Designing a minibinder for a thioredoxin family protein

How does a small helical protein grip a surface made mostly of loops, where oily side chains lie among charges and backbone polar groups? This site on a thioredoxin family protein poses that problem. Covering nonpolar surface is generally favorable, but a polar group stripped of its water needs a new partner.

The target sequence: MSKVLVEFINTCPTCDGYSSYLKELQETYKDKIEVKLYYAGKDFDYLAKYGMVDRGTLIINEKNRYDVLSKKLIEQEIKKAIETPNS

The starting minibinder, 93 residues long: SLSNAEINVIIDVIAKYLLKIAASPKADKAVDKVAKKYDYGFDARKFMKEVKKMSLKELKKKMKKGVDKSEDKAEMLGRYKMLGIHVANAIRQ

Modelled complex:
Amino acid sequence: MSKVLVEFINTCPTCDGYSSYLKELQETYKDKIEVKLYYAGKDFDYLAKYGMVDRGTLIINEKNRYDVLSKKLIEQEIKKAIETPNS
Amino acid sequence: SLSNAEINVIIDVIAKYLLKIAASPKADKAVDKVAKKYDYGFDARKFMKEVKKMSLKELKKKMKKGVDKSEDKAEMLGRYKMLGIHVANAIRQ
Repeated sequence: MSKVLVEFINTCPTCDGYSSYLKELQETYKDKIEVKLYYAGKDFDYLAKYGMVDRGTLIINEKNRYDVLSKKLIEQEIKKAIETPNS
Repeated sequence: SLSNAEINVIIDVIAKYLLKIAASPKADKAVDKVAKKYDYGFDARKFMKEVKKMSLKELKKKMKKGVDKSEDKAEMLGRYKMLGIHVANAIRQ
């Protein structure tokens, strides 16, 4: 069973709550998801793949992007991705 | 440390974004706001006015010079990136 890739680009202090929440979810779903956090102030790895973003951006399985976020939406989309076989 | 090839890719992505946001009619006001709030290590107002007048090739060359002169290339790239992010965010608001 392949893990769901959950990437988050943290762009500002208000995004820190989402980064912390994603770390909690990584523990909750640890065998089912892999969380990668990028900090816009120092990380460049995501730019070739995702480009520039102007707000905190969640990306699931390198496909689905969300930049209007809530904790509810984040967990809902992660659960949905876990339940979808082979992405 | 970042390779020259990696630096060039990063500059290309950031430069394209800066050109897009500099073309906004709200850009001057947005730049004024962020220049008061943040220190990018260069004159953000002057830089963004120059960006409005440049081709992608010219802007990439200017940015590469700034990176090459810097003691910390990754930090300088980060400053260009954060300027773009801050201005874009200010335009939206």

All structures and binding effects here come from computer prediction, with none measured in a laboratory.

At the start, binder L2, in a loop, and I10, V13 and Y17, in helix 1, lie along target F44, L47, G51 and M52. In binder helix 5, L77, K81 and M82 sit around target A40, G41 and F44, while A88, N89 and R92 meet target D54. Each mutant is built from and compared with the baseline, the best design so far. Mutations are always in the binder.

1. Can we order K20R without expecting to lose binding? Result: Yes, predicted binding holds about steady. Neither lysine nor arginine makes a lasting contact with the target from this helix 1 position, and the positive charge is preserved. The starting design remains the baseline.

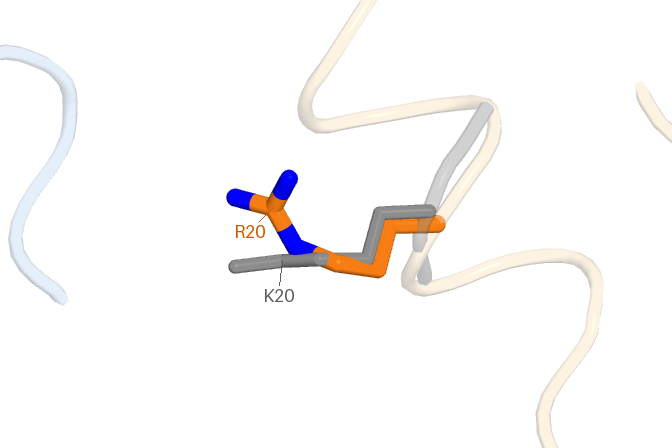
K20R has no target residue near enough to draw; close-ups show the old side chain in gray, the new in orange and target residues in blue. Only one of the repeated predictions is pictured each time, with dashes for its possible hydrogen bonds; the discussion ignores those that don't recur across predictions.

2. Is the M82L mutant predicted to bind less well than the baseline? Result: Yes, less well. Methionine in helix 5 rests against target A40 and G41, whereas leucine keeps only G41. The shorter, branched side chain seems unable to cover the same surface in this setting, and the mutation is dropped.

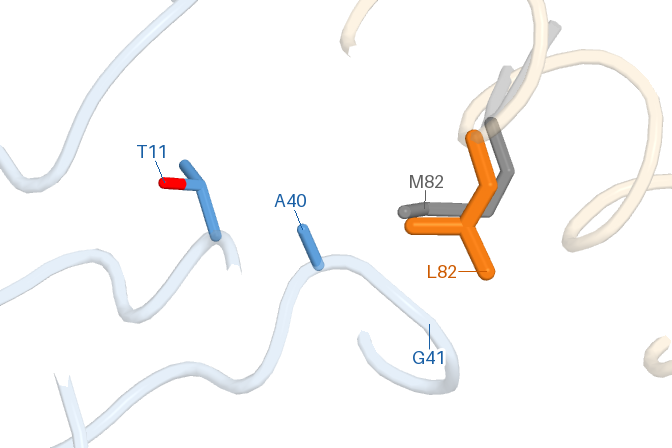
M82L beside target T11, A40 and G41.

3. Is the A88H mutant a poorer binder than the baseline? Result: Yes, it is predicted to be far poorer. Alanine in helix 5 sits against target D54, and with histidine the binder cannot be placed reliably. The ring may be too large for the space, though there are no new contacts to confirm this. Alanine stays.

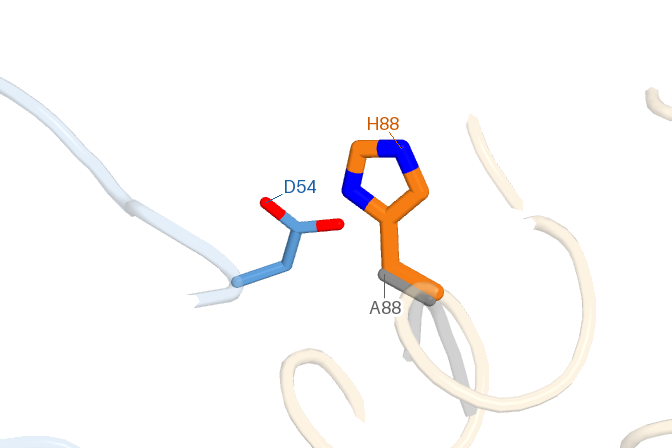
A88H beside target D54.

4. Does I10A weaken or strengthen predicted binding? Result: It strengthens it. Isoleucine in helix 1 leans on target F44, while alanine only grazes F44 and L47. Elsewhere, binder V9 gains contact with target A48, and binder I14 with target L47, suggesting that the smaller residue lets the helix settle differently. This mutant becomes the baseline.

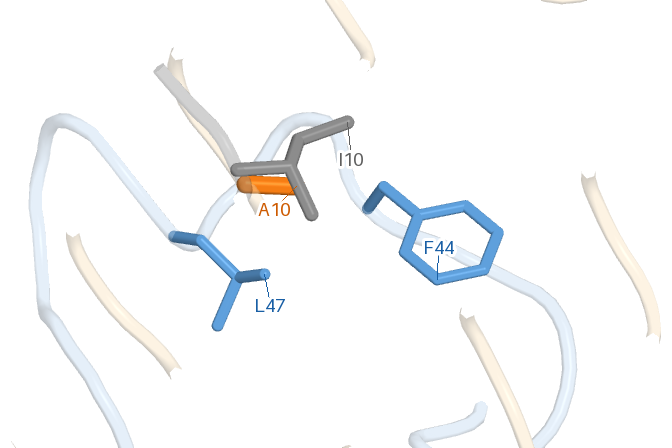
I10A with target F44 and L47.

5. In which direction do I14L, Y17D and I85V together push predicted binding? Result: Sharply downward. In the baseline, I14 and Y17 of helix 1 touch target L47 and M52 respectively, and I85 of helix 5 touches target D54. The mutant has no dependable bound arrangement. Replacing an aromatic ring with a charge beside methionine could be costly, but the effects cannot be separated. None of the mutations is kept.

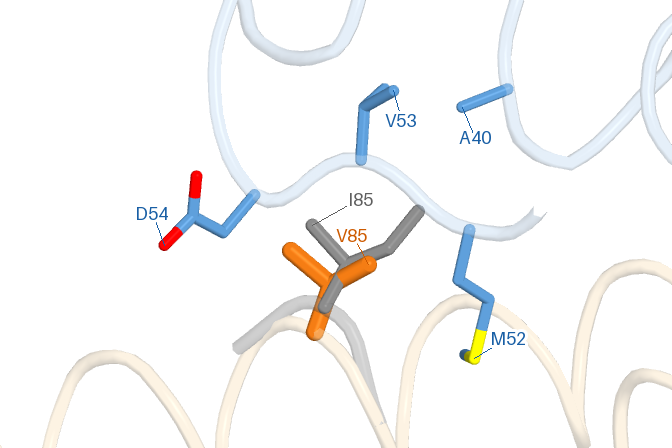
I85V with target A40, M52, V53 and D54.

6. With I10A in place, can we order M82L without worrying about binding? Result: No, binding is predicted to drop. Leucine again holds target G41 and loses A40, so the change in helix 1 apparently does nothing to improve its fit. The baseline keeps methionine.

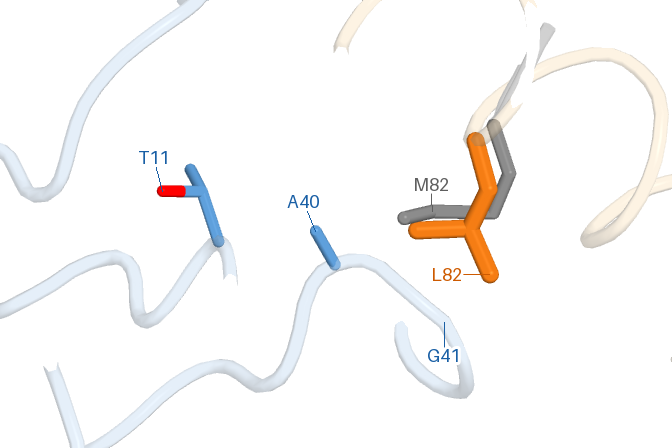
M82L near target T11, A40 and G41.

7. Is the L77E mutant expected to bind less well than the baseline? Result: Yes, far less well. Leucine in helix 5 lies against target F44, and the glutamate version yields no trustworthy placement. Burying a carboxylate against a phenyl ring would cost it its water with little in return, a likely reason for the loss. Leucine stays.

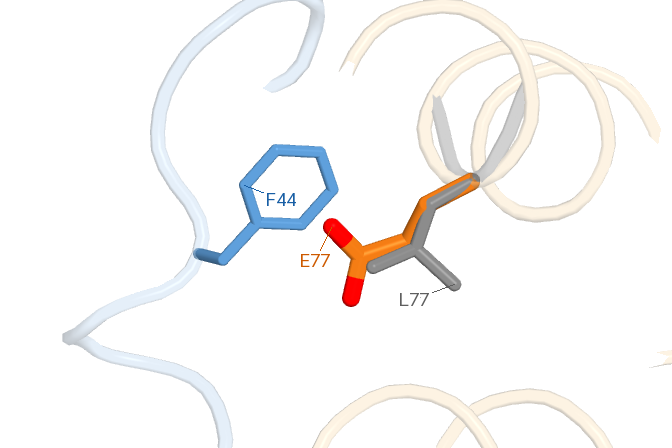
L77E, laid onto the earlier design's pose, beside target F44.

8. Is the mutant with V13I, L77I and N89Y a poorer binder? Result: Yes, a much poorer one in the prediction. In helix 1, I13 keeps target L47 but loses G51, and binder V9 leaves target A48. In helix 5, I77 still meets target F44, while Y89 rests on target R55, giving up asparagine's hydrogen bond to the target D54 backbone. Any of these changes may contribute, and the baseline stands.

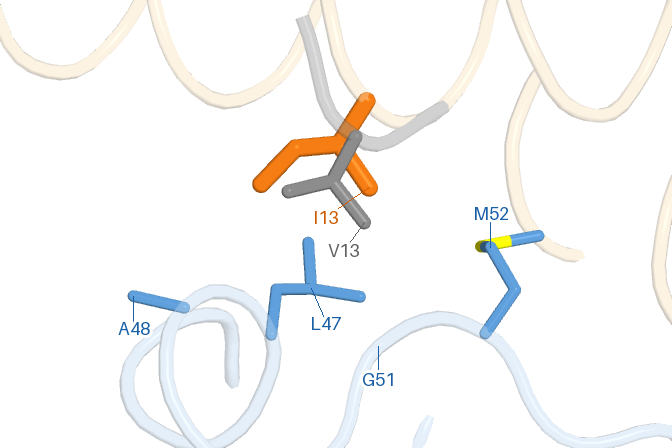
V13I with target L47, A48, G51 and M52.

9. Do L2W, M82L and I85V together weaken or strengthen binding? Result: They greatly weaken predicted binding. The original residues touch target F44 from the loop, and target A40, G41 and D54 from helix 5. The mutant's position is too uncertain to read contacts from. M82L is already unfavorable alone in this baseline, but its share of this larger loss is unknown. All are discarded.

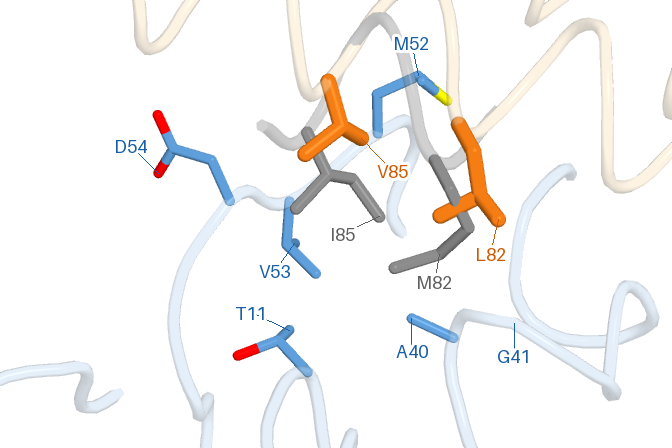
I85V and M82L with target T11, A40, G41, M52, V53 and D54.

10. In which direction does A10G push computed binding? Result: Downward. Alanine brushes target F44 and L47, whereas glycine brushes only L47. Glycine also tends to loosen helices, so trimming this far may cost both contact and the stability of helix 1. Alanine is retained.

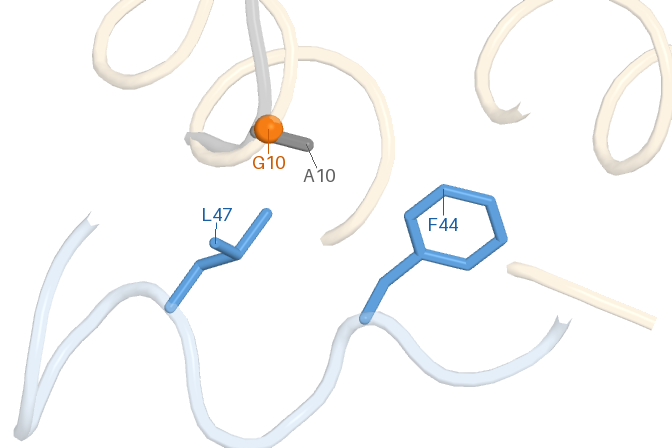
A10G with target F44 and L47.

11. Can we order L77V, M82Q and R92Q together without fear of losing binding? Result: No, a large drop is predicted. These helix 5 mutations shorten the side chain at target F44, put a polar amide by target A40 and G41, and remove the charge that pairs with target D54. No reliable complex emerges to show which matters most. The baseline is unchanged.

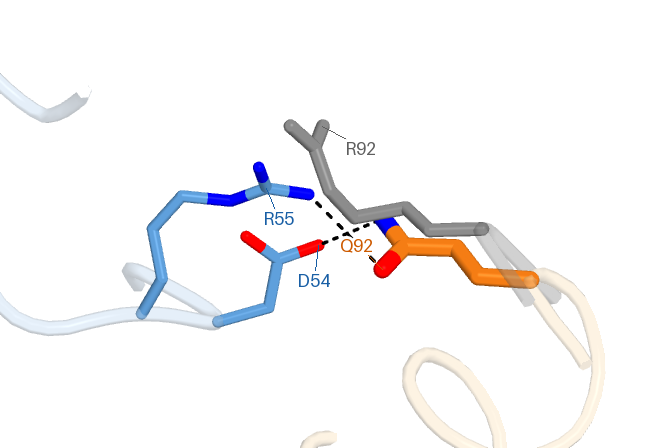
R92Q with target D54 and R55.

12. Does the mutant with G78A, M82L and R92K bind less well? Result: Yes, far less well, as modelled. In helix 5, G78 skims target G41 and F44, M82 covers target A40 and G41, and R92 pairs with target D54. The mutant finds no convincing placement. An added methyl at 78 might crowd the target loop, and lysine might pair differently, but neither idea is tested alone. We keep none of them.

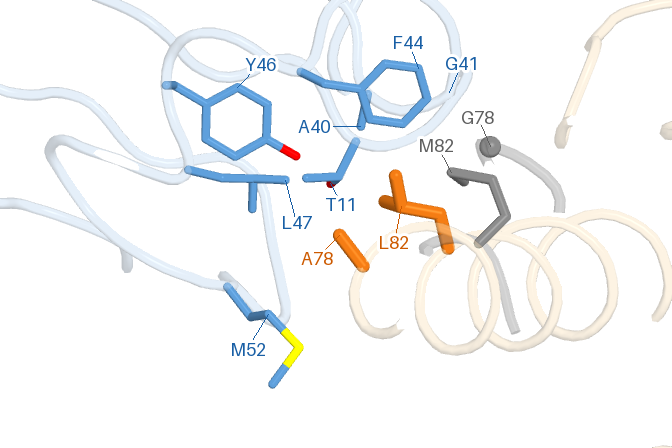
M82L and G78A among target residues including A40, G41 and F44.

13. Is the R92D mutant a poorer binder than the baseline? Result: Yes, it is predicted to be poorer. Arginine in helix 5 forms a salt bridge with target D54 and lies against target R55 despite their like charges. Aspartate reverses this, pairing with R55 while sitting near the negative D54. The new bridge apparently fails to repay the lost bridge and packing, so arginine stays.

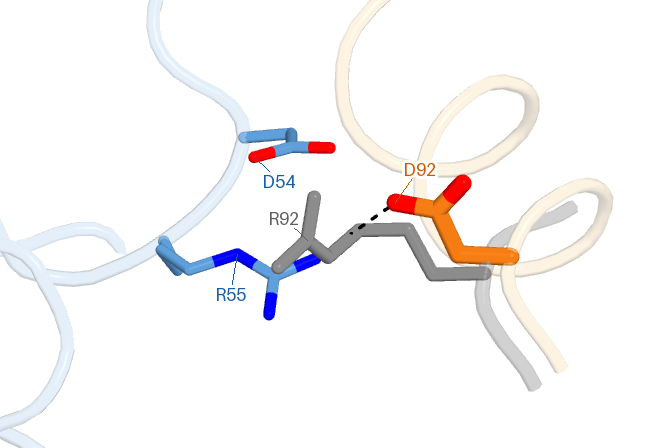
R92D with target D54 and R55.

14. Do A10I, K81Q and M82L together weaken or strengthen predicted binding? Result: They strengthen it greatly. Binder I10 regains target F44, while binder V9 leaves target A48. In helix 5, lysine's hydrogen bonds to the target A40 and D43 backbones give way to glutamine's bonds to the target G41 backbone and Y46. Q81 still lies against target A40, F44 and M52, though no longer L47, and binder L82 now reaches target A40 as well as G41. This design differs from mutant 2 only by K81Q, which ties the gain over that mutant to glutamine. A neutral amide is probably easier to bury here than a charge. All three mutations enter the baseline.

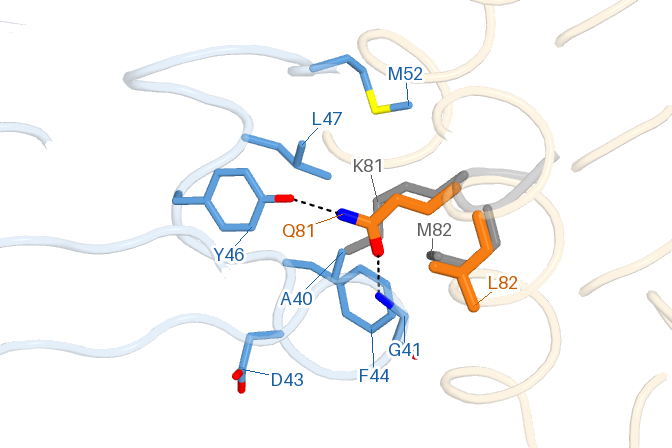
K81Q and M82L among target residues including A40, G41, D43, F44 and Y46.

15. In which direction does I85Y push predicted binding? Result: Steeply downward. Isoleucine in helix 5 contacts target T11 and D54. Tyrosine keeps T11, reaches target A40 and M52, and hydrogen bonds to target Y46. Binder Y17 gains a hydrogen bond to target D54, and binder R92 one to its backbone, but D54 loses its salt bridge with R92 and its backbone bond with binder N89. The ring seems to displace better interactions than it creates. Isoleucine stays.

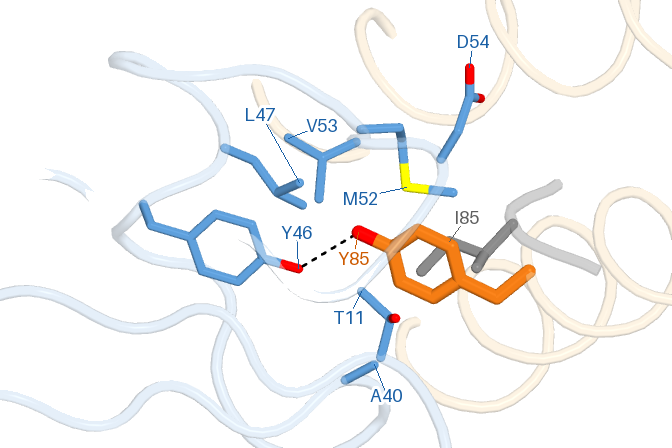
I85Y among target residues including T11, A40, Y46, M52 and D54.

16. Can we order Q81Y and expect to keep binding? Result: No, predicted binding falls a long way. Tyrosine still hydrogen bonds to target Y46 and touches target A40, G41, L47 and M52. However, it loses glutamine's bond to the G41 backbone and its contact with target F44, and binder I14 parts from L47. The ring is probably too bulky to reproduce the amide's fit, and we keep glutamine.

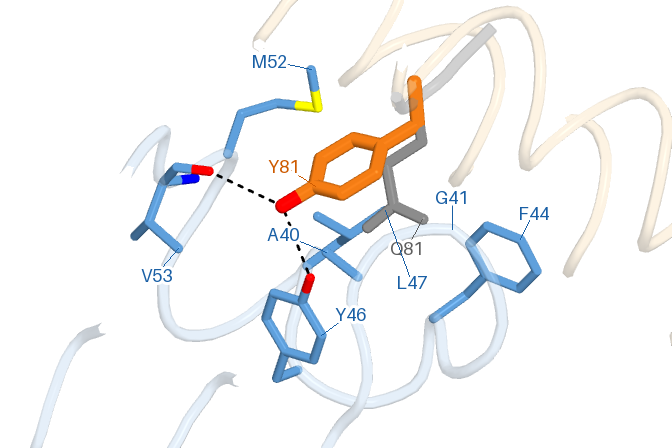
Q81Y among target residues including G41, F44, Y46 and L47.

17. Is the L2P mutant predicted to bind less well than the baseline? Result: No, about as well. Leucine in the binder's loop touches target F44, whereas proline makes no persistent contact, which suggests that this contact adds little. The baseline keeps leucine.

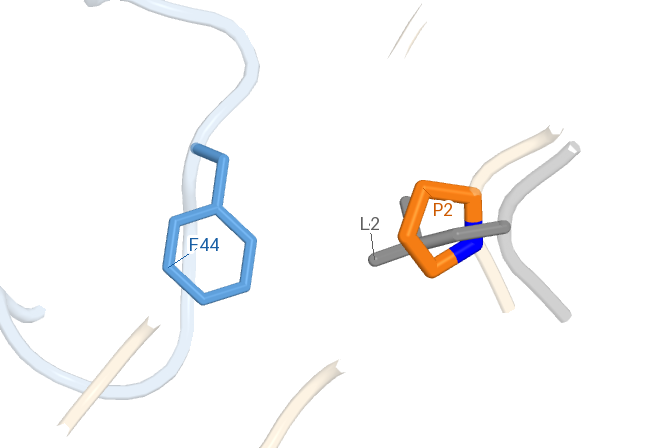
L2P beside target F44.

The best design overall is mutant 14, which differs from the start by K81Q and M82L and is predicted to bind far better, with a confidently modelled interface.

Its sequence: SLSNAEINVIIDVIAKYLLKIAASPKADKAVDKVAKKYDYGFDARKFMKEVKKMSLKELKKKMKKGVDKSEDKAEMLGRYQLLGIHVANAIRQ

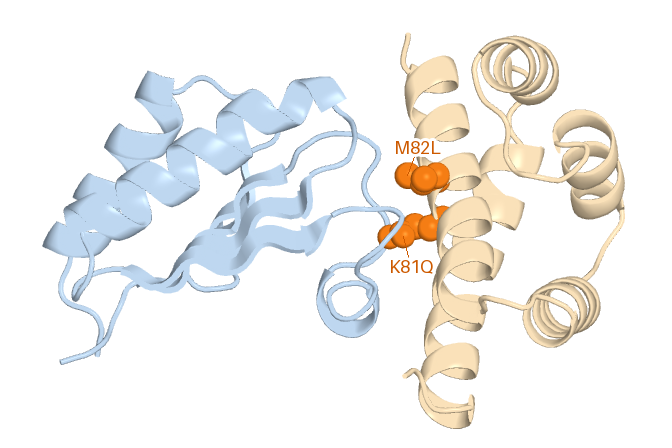
The final complex, with the target in pale blue, the binder in pale orange and side chains that differ from the start as orange spheres.

What, then, does this target want? The predictions favor glutamine at binder position 81, bonding to target Y46 and the G41 backbone, with nonpolar packing around it: binder I10 and L77 on target F44, binder V13 and I14 on target L47, and binder Y17 on target M52. Position 82 appears to need a hydrophobic side chain spanning target A40 and G41, which leucine is seen to do only alongside Q81. With K81, position 10 prefers alanine to isoleucine or glycine; alanine is untested with Q81.

Around target D54, the predictions favor keeping binder A88 small, I85 aliphatic, N89 bonded to the backbone and R92 positively charged. They disfavor acids at binder positions 77 and 92, glycine at 10, and the rings tried at 81, 85 and 88, even when a ring brings new contacts.